# Side-chain changes in a nanobody against an archaeal ArsR-type protein

Target, an archaeal HTH arsR-type domain-containing protein (possibly one domain of it): MNYFICMDYDMLAFVKDGKYRIKVLQYLRDNPRLSSEIASYLAIKPASTSRILRDLKDKGLVNSISENTRTVLYSLSDKGKKILEVLK

Starting nanobody, 115 residues: QVQLQESGGGLVQPGGSLRLSCAASGSISSIDFMGWYRQPPGKQREWVATIFKSGRKYYADSVKGRFAISRDNAKNTVYLQMNDLKPEDTAVYYCNAVTKDSRSWGQGTQVTVSS

Folding the sequences together gives this model.
């Protein structure tokens, strides 16, 4: 527990503060996902999903991979994996 | 709109190799990327590899260095070369193609690695 408090406390608070942030990170743990799949999984609107993903990406917790395609594949970053390991 | 047909699965001894194929048909011009997933017995489906139109390739950590994804654009076919196979690679392997807002899935092909 002390390890979590000393490292990335602001990041842990950020992840816990959002209603869906932890759920998105967990959903990405084993598989990269489309935005539409995340929206369906959370049962929320595409615009809300886009905002959640933008916030997570801006904090370095998810990667967006497009390779010049219209469709973006979202994956959990190494930082995102570490944050999930300390969350319960 | 996109139909996928996998082939190349089978029974192989540990250390062996297999090449899986996935032929795409239908509305193939709209495909942004393709990939492979697998479902081990009693476990959830897990990602294996993805190849984008650009040719850029991404792999799950568990298969890096052993598996290679590739594409033949003339045949609209994606391959998964699986080398140094281990019992934990036993799974049904699914091909997947992604258009803007959806995935298409193949029926799956069984890979069994057993001594």

The site on the target comprised loop residues around N31–L34 and S66–T71, strand residues I65 and L73, and nearby helix residues including S36 and E37. Numbering runs sequentially along each chain, without an antibody scheme. All structures and effects came from comparing computed models, and none was measured. Each trial made one change to the working design, the best nanobody up to that point.

## CDR3 and CDR1 against the helix and loops

Trial 1 was D101→I in CDR3, where the aspartate's backbone had hydrogen-bonded to target S36. The change was predicted to be damaging. Isoleucine only grazed S36, and binder V98 lost contact with target T71. A branched, nonpolar side chain may have disturbed the shape of the loop.

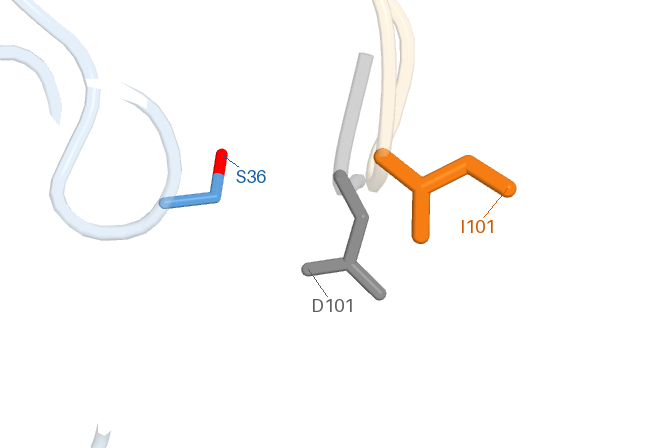
D101→I beside target S36, with the old side chain gray, the new one orange and target residues blue. Each close-up shows one of several predicted models, with close polar atoms joined by dashes; a bond that most other predictions lack is treated as absent in the text.

Trial 2 made R103→N, replacing a CDR3 arginine that lay against target L34 and E37 and formed a salt bridge with E37. The modelled interaction got much weaker, and no reliable binding arrangement emerged. Asparagine is short and neutral, so it probably could replace neither the reach nor the charge.

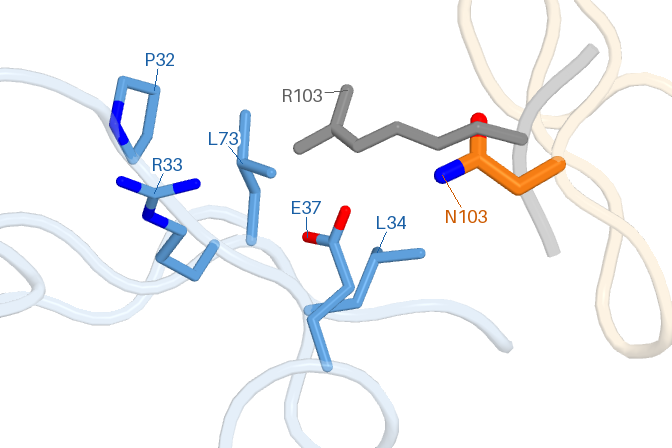
R103→N with target P32, R33, L34, E37 and L73.

In trial 3, F33→Y added a hydroxyl to the CDR1 ring resting on target T71 and L73. The modelled interaction weakened. Tyrosine touched the same two residues, so the contacts did not explain the loss, though a hydroxyl may be costly to bury there.

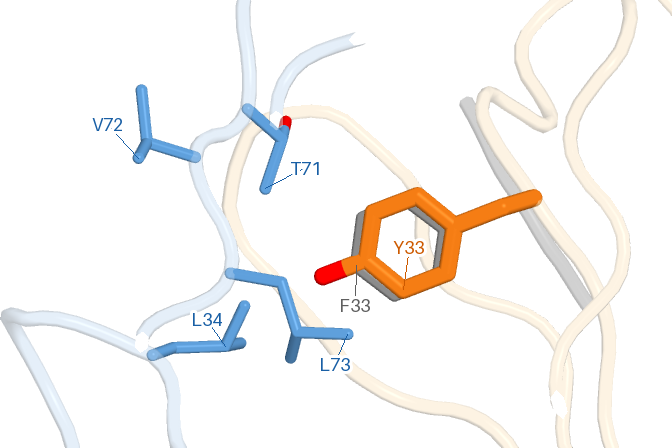
F33→Y with target L34, T71, V72 and L73.

## Around target I65, L73 and S36

Trial 4 tested F52→L in CDR2, where phenylalanine contacted target I65, S66, E67 and L73. This was predicted to be advantageous, and L52 entered the working design. Leucine kept I65 and E67, the backbones of binder K53 and S54 gained hydrogen bonds to E67, and binder F33 reached S66. In exchange, binder R56 lost contact with E67, Y58 lost its hydrogen bond to it, and D32 lost its bond to the backbone of target T71. The smaller side chain probably let the CDR2 backbone settle against E67.

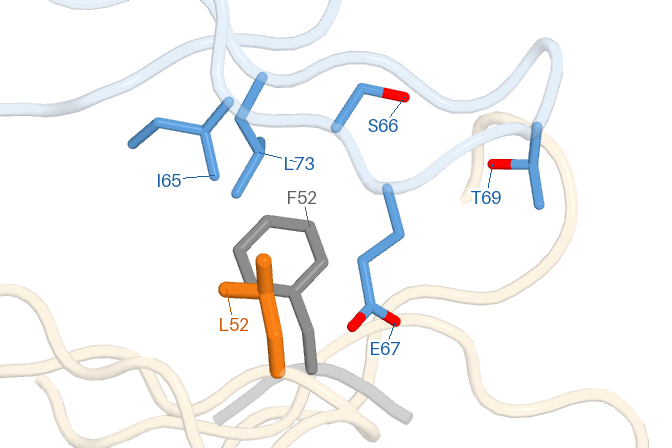
F52→L with target I65, S66, E67, T69 and L73.

Trial 5 returned to the CDR3 residue whose backbone bonded to target S36, with D101→N. The change was predicted to be tolerated, but without a gain D101 stayed. Asparagine merely brushed target L34 and S36. Set beside isoleucine, this suggested that a small polar side chain mattered more than the charge or that hydrogen bond.

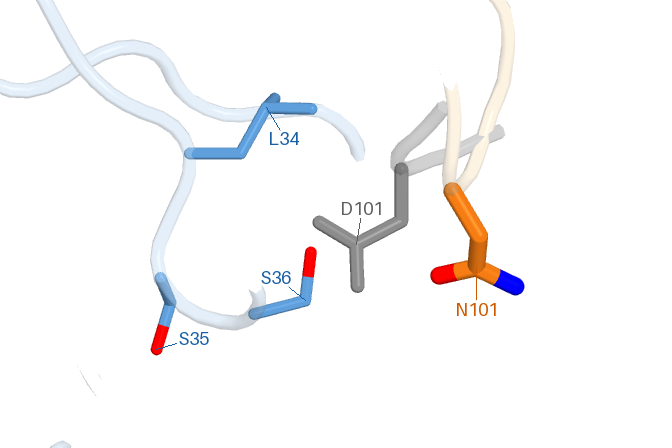
D101→N with target L34, S35 and S36.

Trial 6, T50→V, altered a CDR2 residue in marginal contact with target L73. The modelled interaction held steady, and T50 was kept. Valine, similar in shape, was just as peripheral, so the threonine hydroxyl seemed to contribute little.

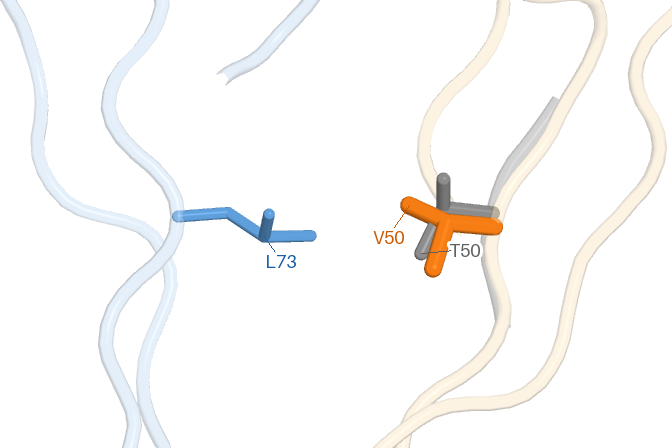
T50→V near target L73.

In trial 7, L52→M replaced the leucine lying against target I65 and E67. The modelled interaction became weaker. Methionine added target S66, and binder R56 formed a salt bridge with E67, but the K53 backbone bond to E67 disappeared. Binder F33 and W47 also stopped packing against target S66 and N31, respectively, and binder D61 approached the like-charged target D78. The longer, more flexible side chain may have shifted the whole fit.

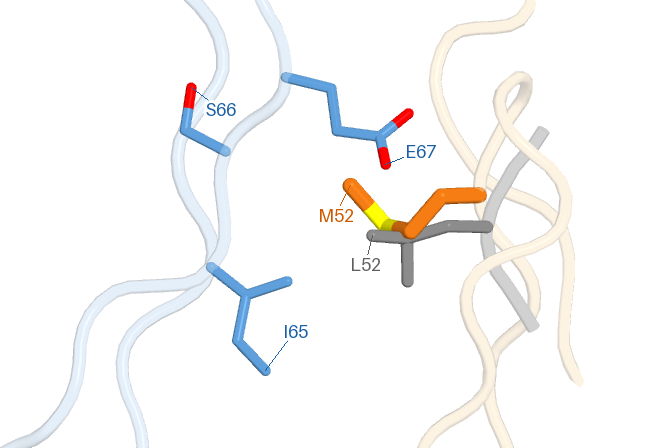
L52→M with target I65, S66 and E67.

## The three loops across the site

Trial 8 was F33→R, at a ring that now touched target S66, T71 and L73. It was predicted to be severely damaging, and the complex could not be modelled with confidence. A long, charged side chain was probably a poor match for the nonpolar surface of L73.

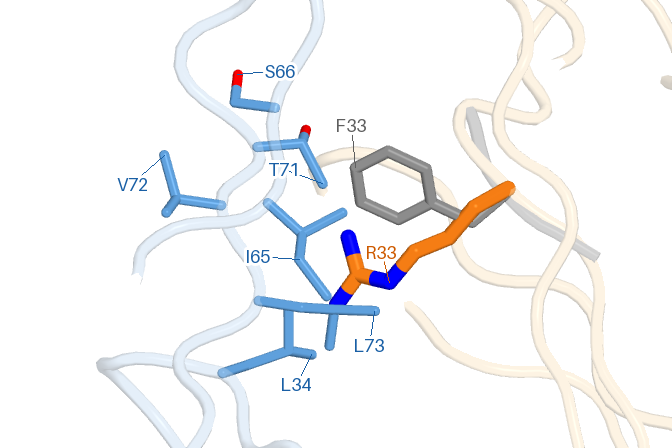
F33→R laid onto the earlier design's pose, with target L34, I65, S66, T71, V72 and L73.

Trial 9 made K53→Q in CDR2, where the lysine hydrogen-bonded to target E67 through its backbone. No real difference was predicted, and K53 remained. Glutamine made the same bond, as might be expected of a contact that does not use the side chain.

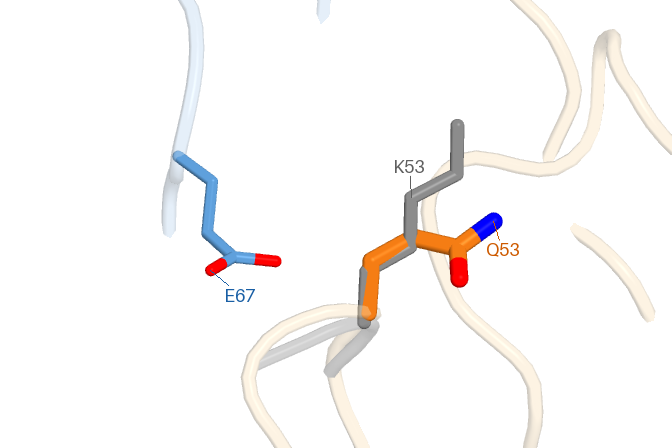
K53→Q beside target E67.

For trial 10, Y58→I exchanged a CDR2 ring that leaned on target I65. The result was a weaker modelled interaction. Isoleucine still touched I65, but binder K53 lost its backbone bond to target E67. The broad ring may have helped hold CDR2 in position.

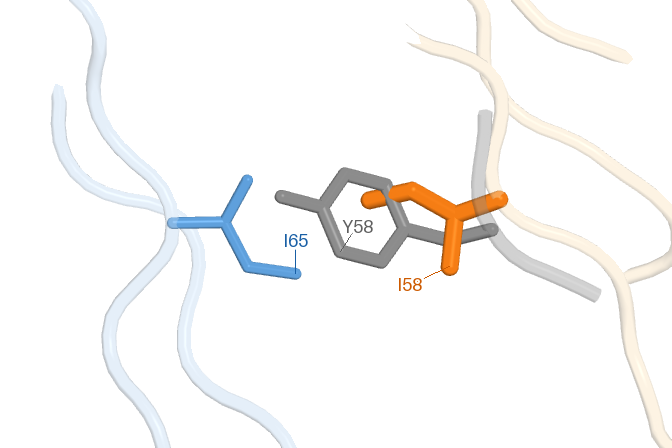
Y58→I beside target I65.

Trial 11, V98→S, changed the CDR3 valine resting against target L34. The modelled interaction weakened sharply. Serine scarcely reached L34, binder W47 no longer packed against target N31, and binder D61 moved near target D78. Replacing a nonpolar branch with a small hydroxyl-bearing side chain likely left L34 poorly covered.

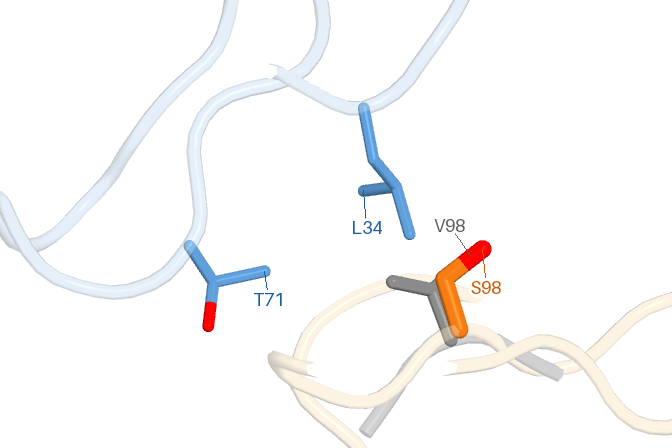
V98→S with target L34 and T71.

In trial 12, R56→K was made at a CDR2 position that only skimmed target S66. The swap was predicted to be tolerated, with no benefit, so R56 stayed. Lysine had no persistent target contact, consistent with a position at the edge of the interface.

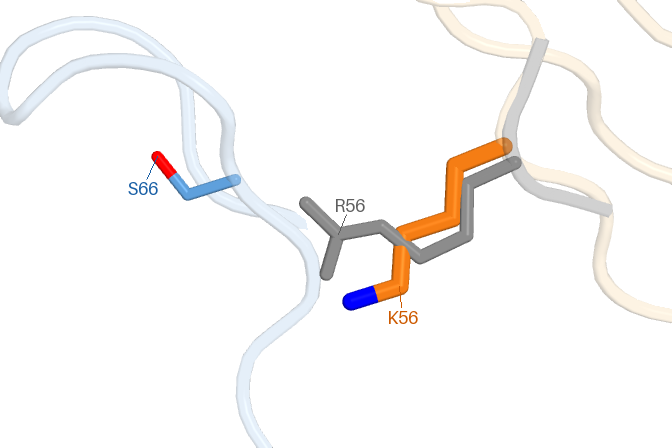
R56→K near target S66.

Trial 13 was S54→Y, at a CDR2 serine that hydrogen-bonded to target E67 through both backbone and side chain. The prediction was that this would be damaging. Tyrosine kept the backbone bond and lay against E67, while binder F33 gained target V72 and L52 gained S66. The extra packing apparently did not make up for losing the serine's short hydrogen bond to the glutamate.

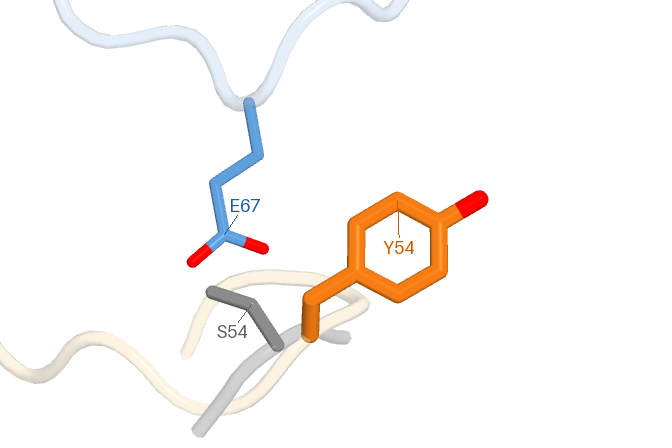
S54→Y beside target E67.

## The surface around target L34, T71 and L73

Trial 14 put a ring in place of the valine touching target L34, with V98→F. The modelled interaction got far weaker, even though phenylalanine reached target L34, T71 and L73. The contacts alone did not account for this. Together with serine, it suggested a space suited to a compact nonpolar side chain and crowded by a larger one.

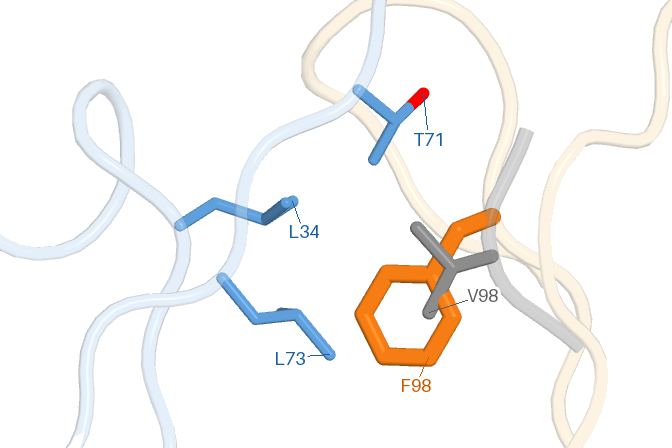
V98→F with target L34, T71 and L73.

Trial 15 tested F33→I, where the ring contacted target S66, T71 and L73. The modelled interaction grew stronger, and I33 joined L52 in the working design. Isoleucine kept T71 and L73 and gave up S66. A branched aliphatic side chain of this length may have fitted those two residues more snugly than either aromatic ring.

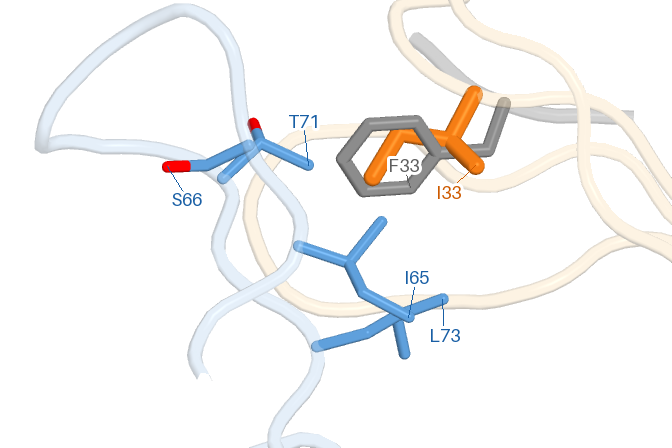
F33→I with target I65, S66, T71 and L73.

In trial 16, R103→L replaced an arginine that now hydrogen-bonded to the backbone of target P32, besides lying against E37 and forming the salt bridge. The change was predicted to be highly damaging. Leucine touched only P32. Binder Y37, T50 and V98 gained contacts with target P32, I65 and L73, respectively, but binder D32 and I33 stopped packing against T71, and W47 lost its backbone bond to N31. As with asparagine, removing the long, positive side chain seemed to remove an anchor.

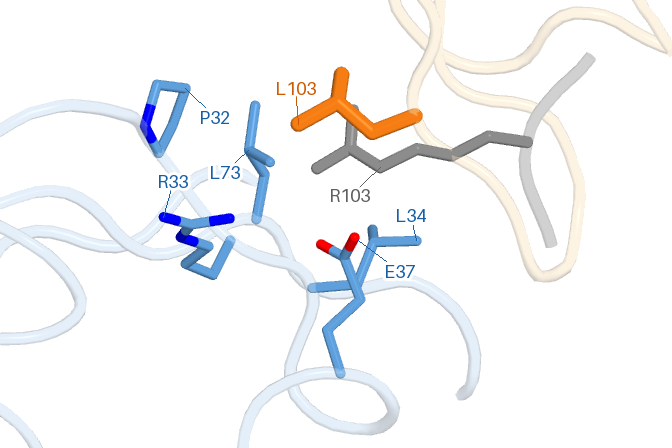
R103→L with target P32, R33, L34, E37 and L73.

## CDR1 and CDR2 against the I65–L73 segment

Trial 17, I33→V, took one carbon from the side chain contacting target T71 and L73. This weakened the modelled interaction. Valine touched target V72 instead, binder D32 lost both its hydrogen bond and its packing with T71, and binder V98 came away from target L34. Valine was probably too short to bridge T71 and L73.

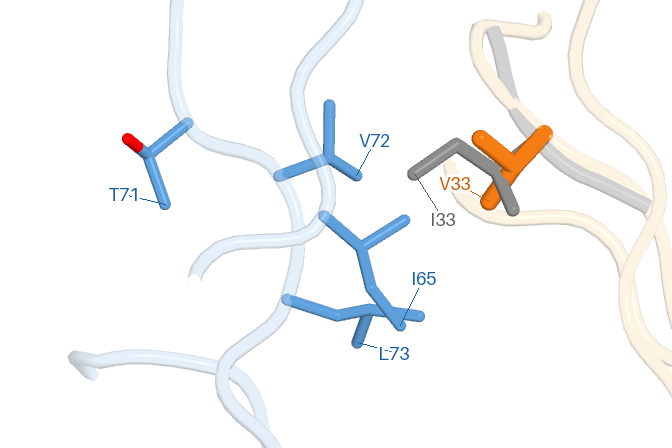
I33→V with target I65, T71, V72 and L73.

Trial 18 was L52→G, removing a side chain that by then lay along target I65, S66 and E67. A much weaker interaction was predicted. Glycine hardly contacted E67, although binder I33 gained target I65. The change likely left a gap and loosened CDR2, so the benefit of going smaller than phenylalanine did not extend this far.

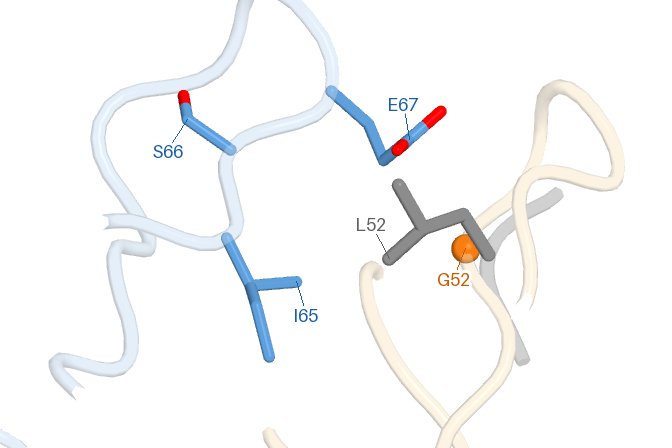
L52→G with target I65, S66 and E67.

## The resulting interface

The best design overall carried F52→L and F33→I: QVQLQESGGGLVQPGGSLRLSCAASGSISSIDIMGWYRQPPGKQREWVATILKSGRKYYADSVKGRFAISRDNAKNTVYLQMNDLKPEDTAVYYCNAVTKDSRSWGQGTQVTVSS

Its modelled interaction was far stronger than that of the starting nanobody, and its interface was predicted with moderate confidence.

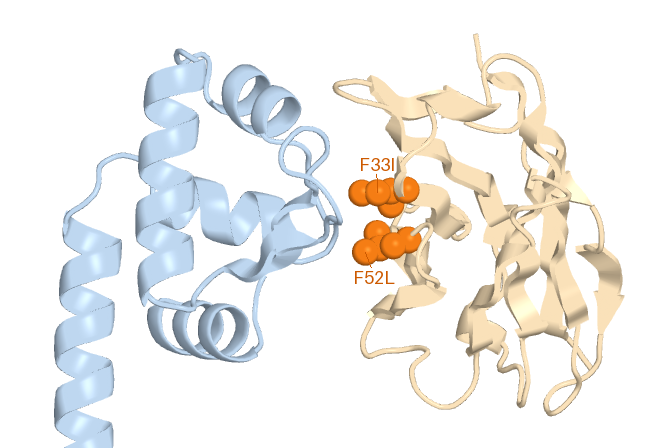
The whole final complex, with the target pale blue, the binder pale orange and the side chains that differ from the start as orange spheres.

The predictions favored closely sized nonpolar side chains at three binder positions: isoleucine at 33 against target T71 and L73, leucine at 52 along I65–E67, and valine at 98 against L34 and T71. They also favored arginine at 103 for target E37 and the P32 backbone, serine at 54 for E67, and tyrosine at 58 against I65.

Binder D32 bonded to target T71, W47 met N31 and P32, and D61 formed a salt bridge with K81 while sitting near the like-charged D78, but none of these three was varied. Positions 50, 53 and 56 accepted conservative changes, and 101 accepted asparagine but not isoleucine.

The predictions argued against losing the arginine at 103, introducing charge at 33, placing a ring at 54 or 98, or shrinking 33, 52 or 98 below the favored size. On this surface, fit appeared to matter more than touching additional target residues.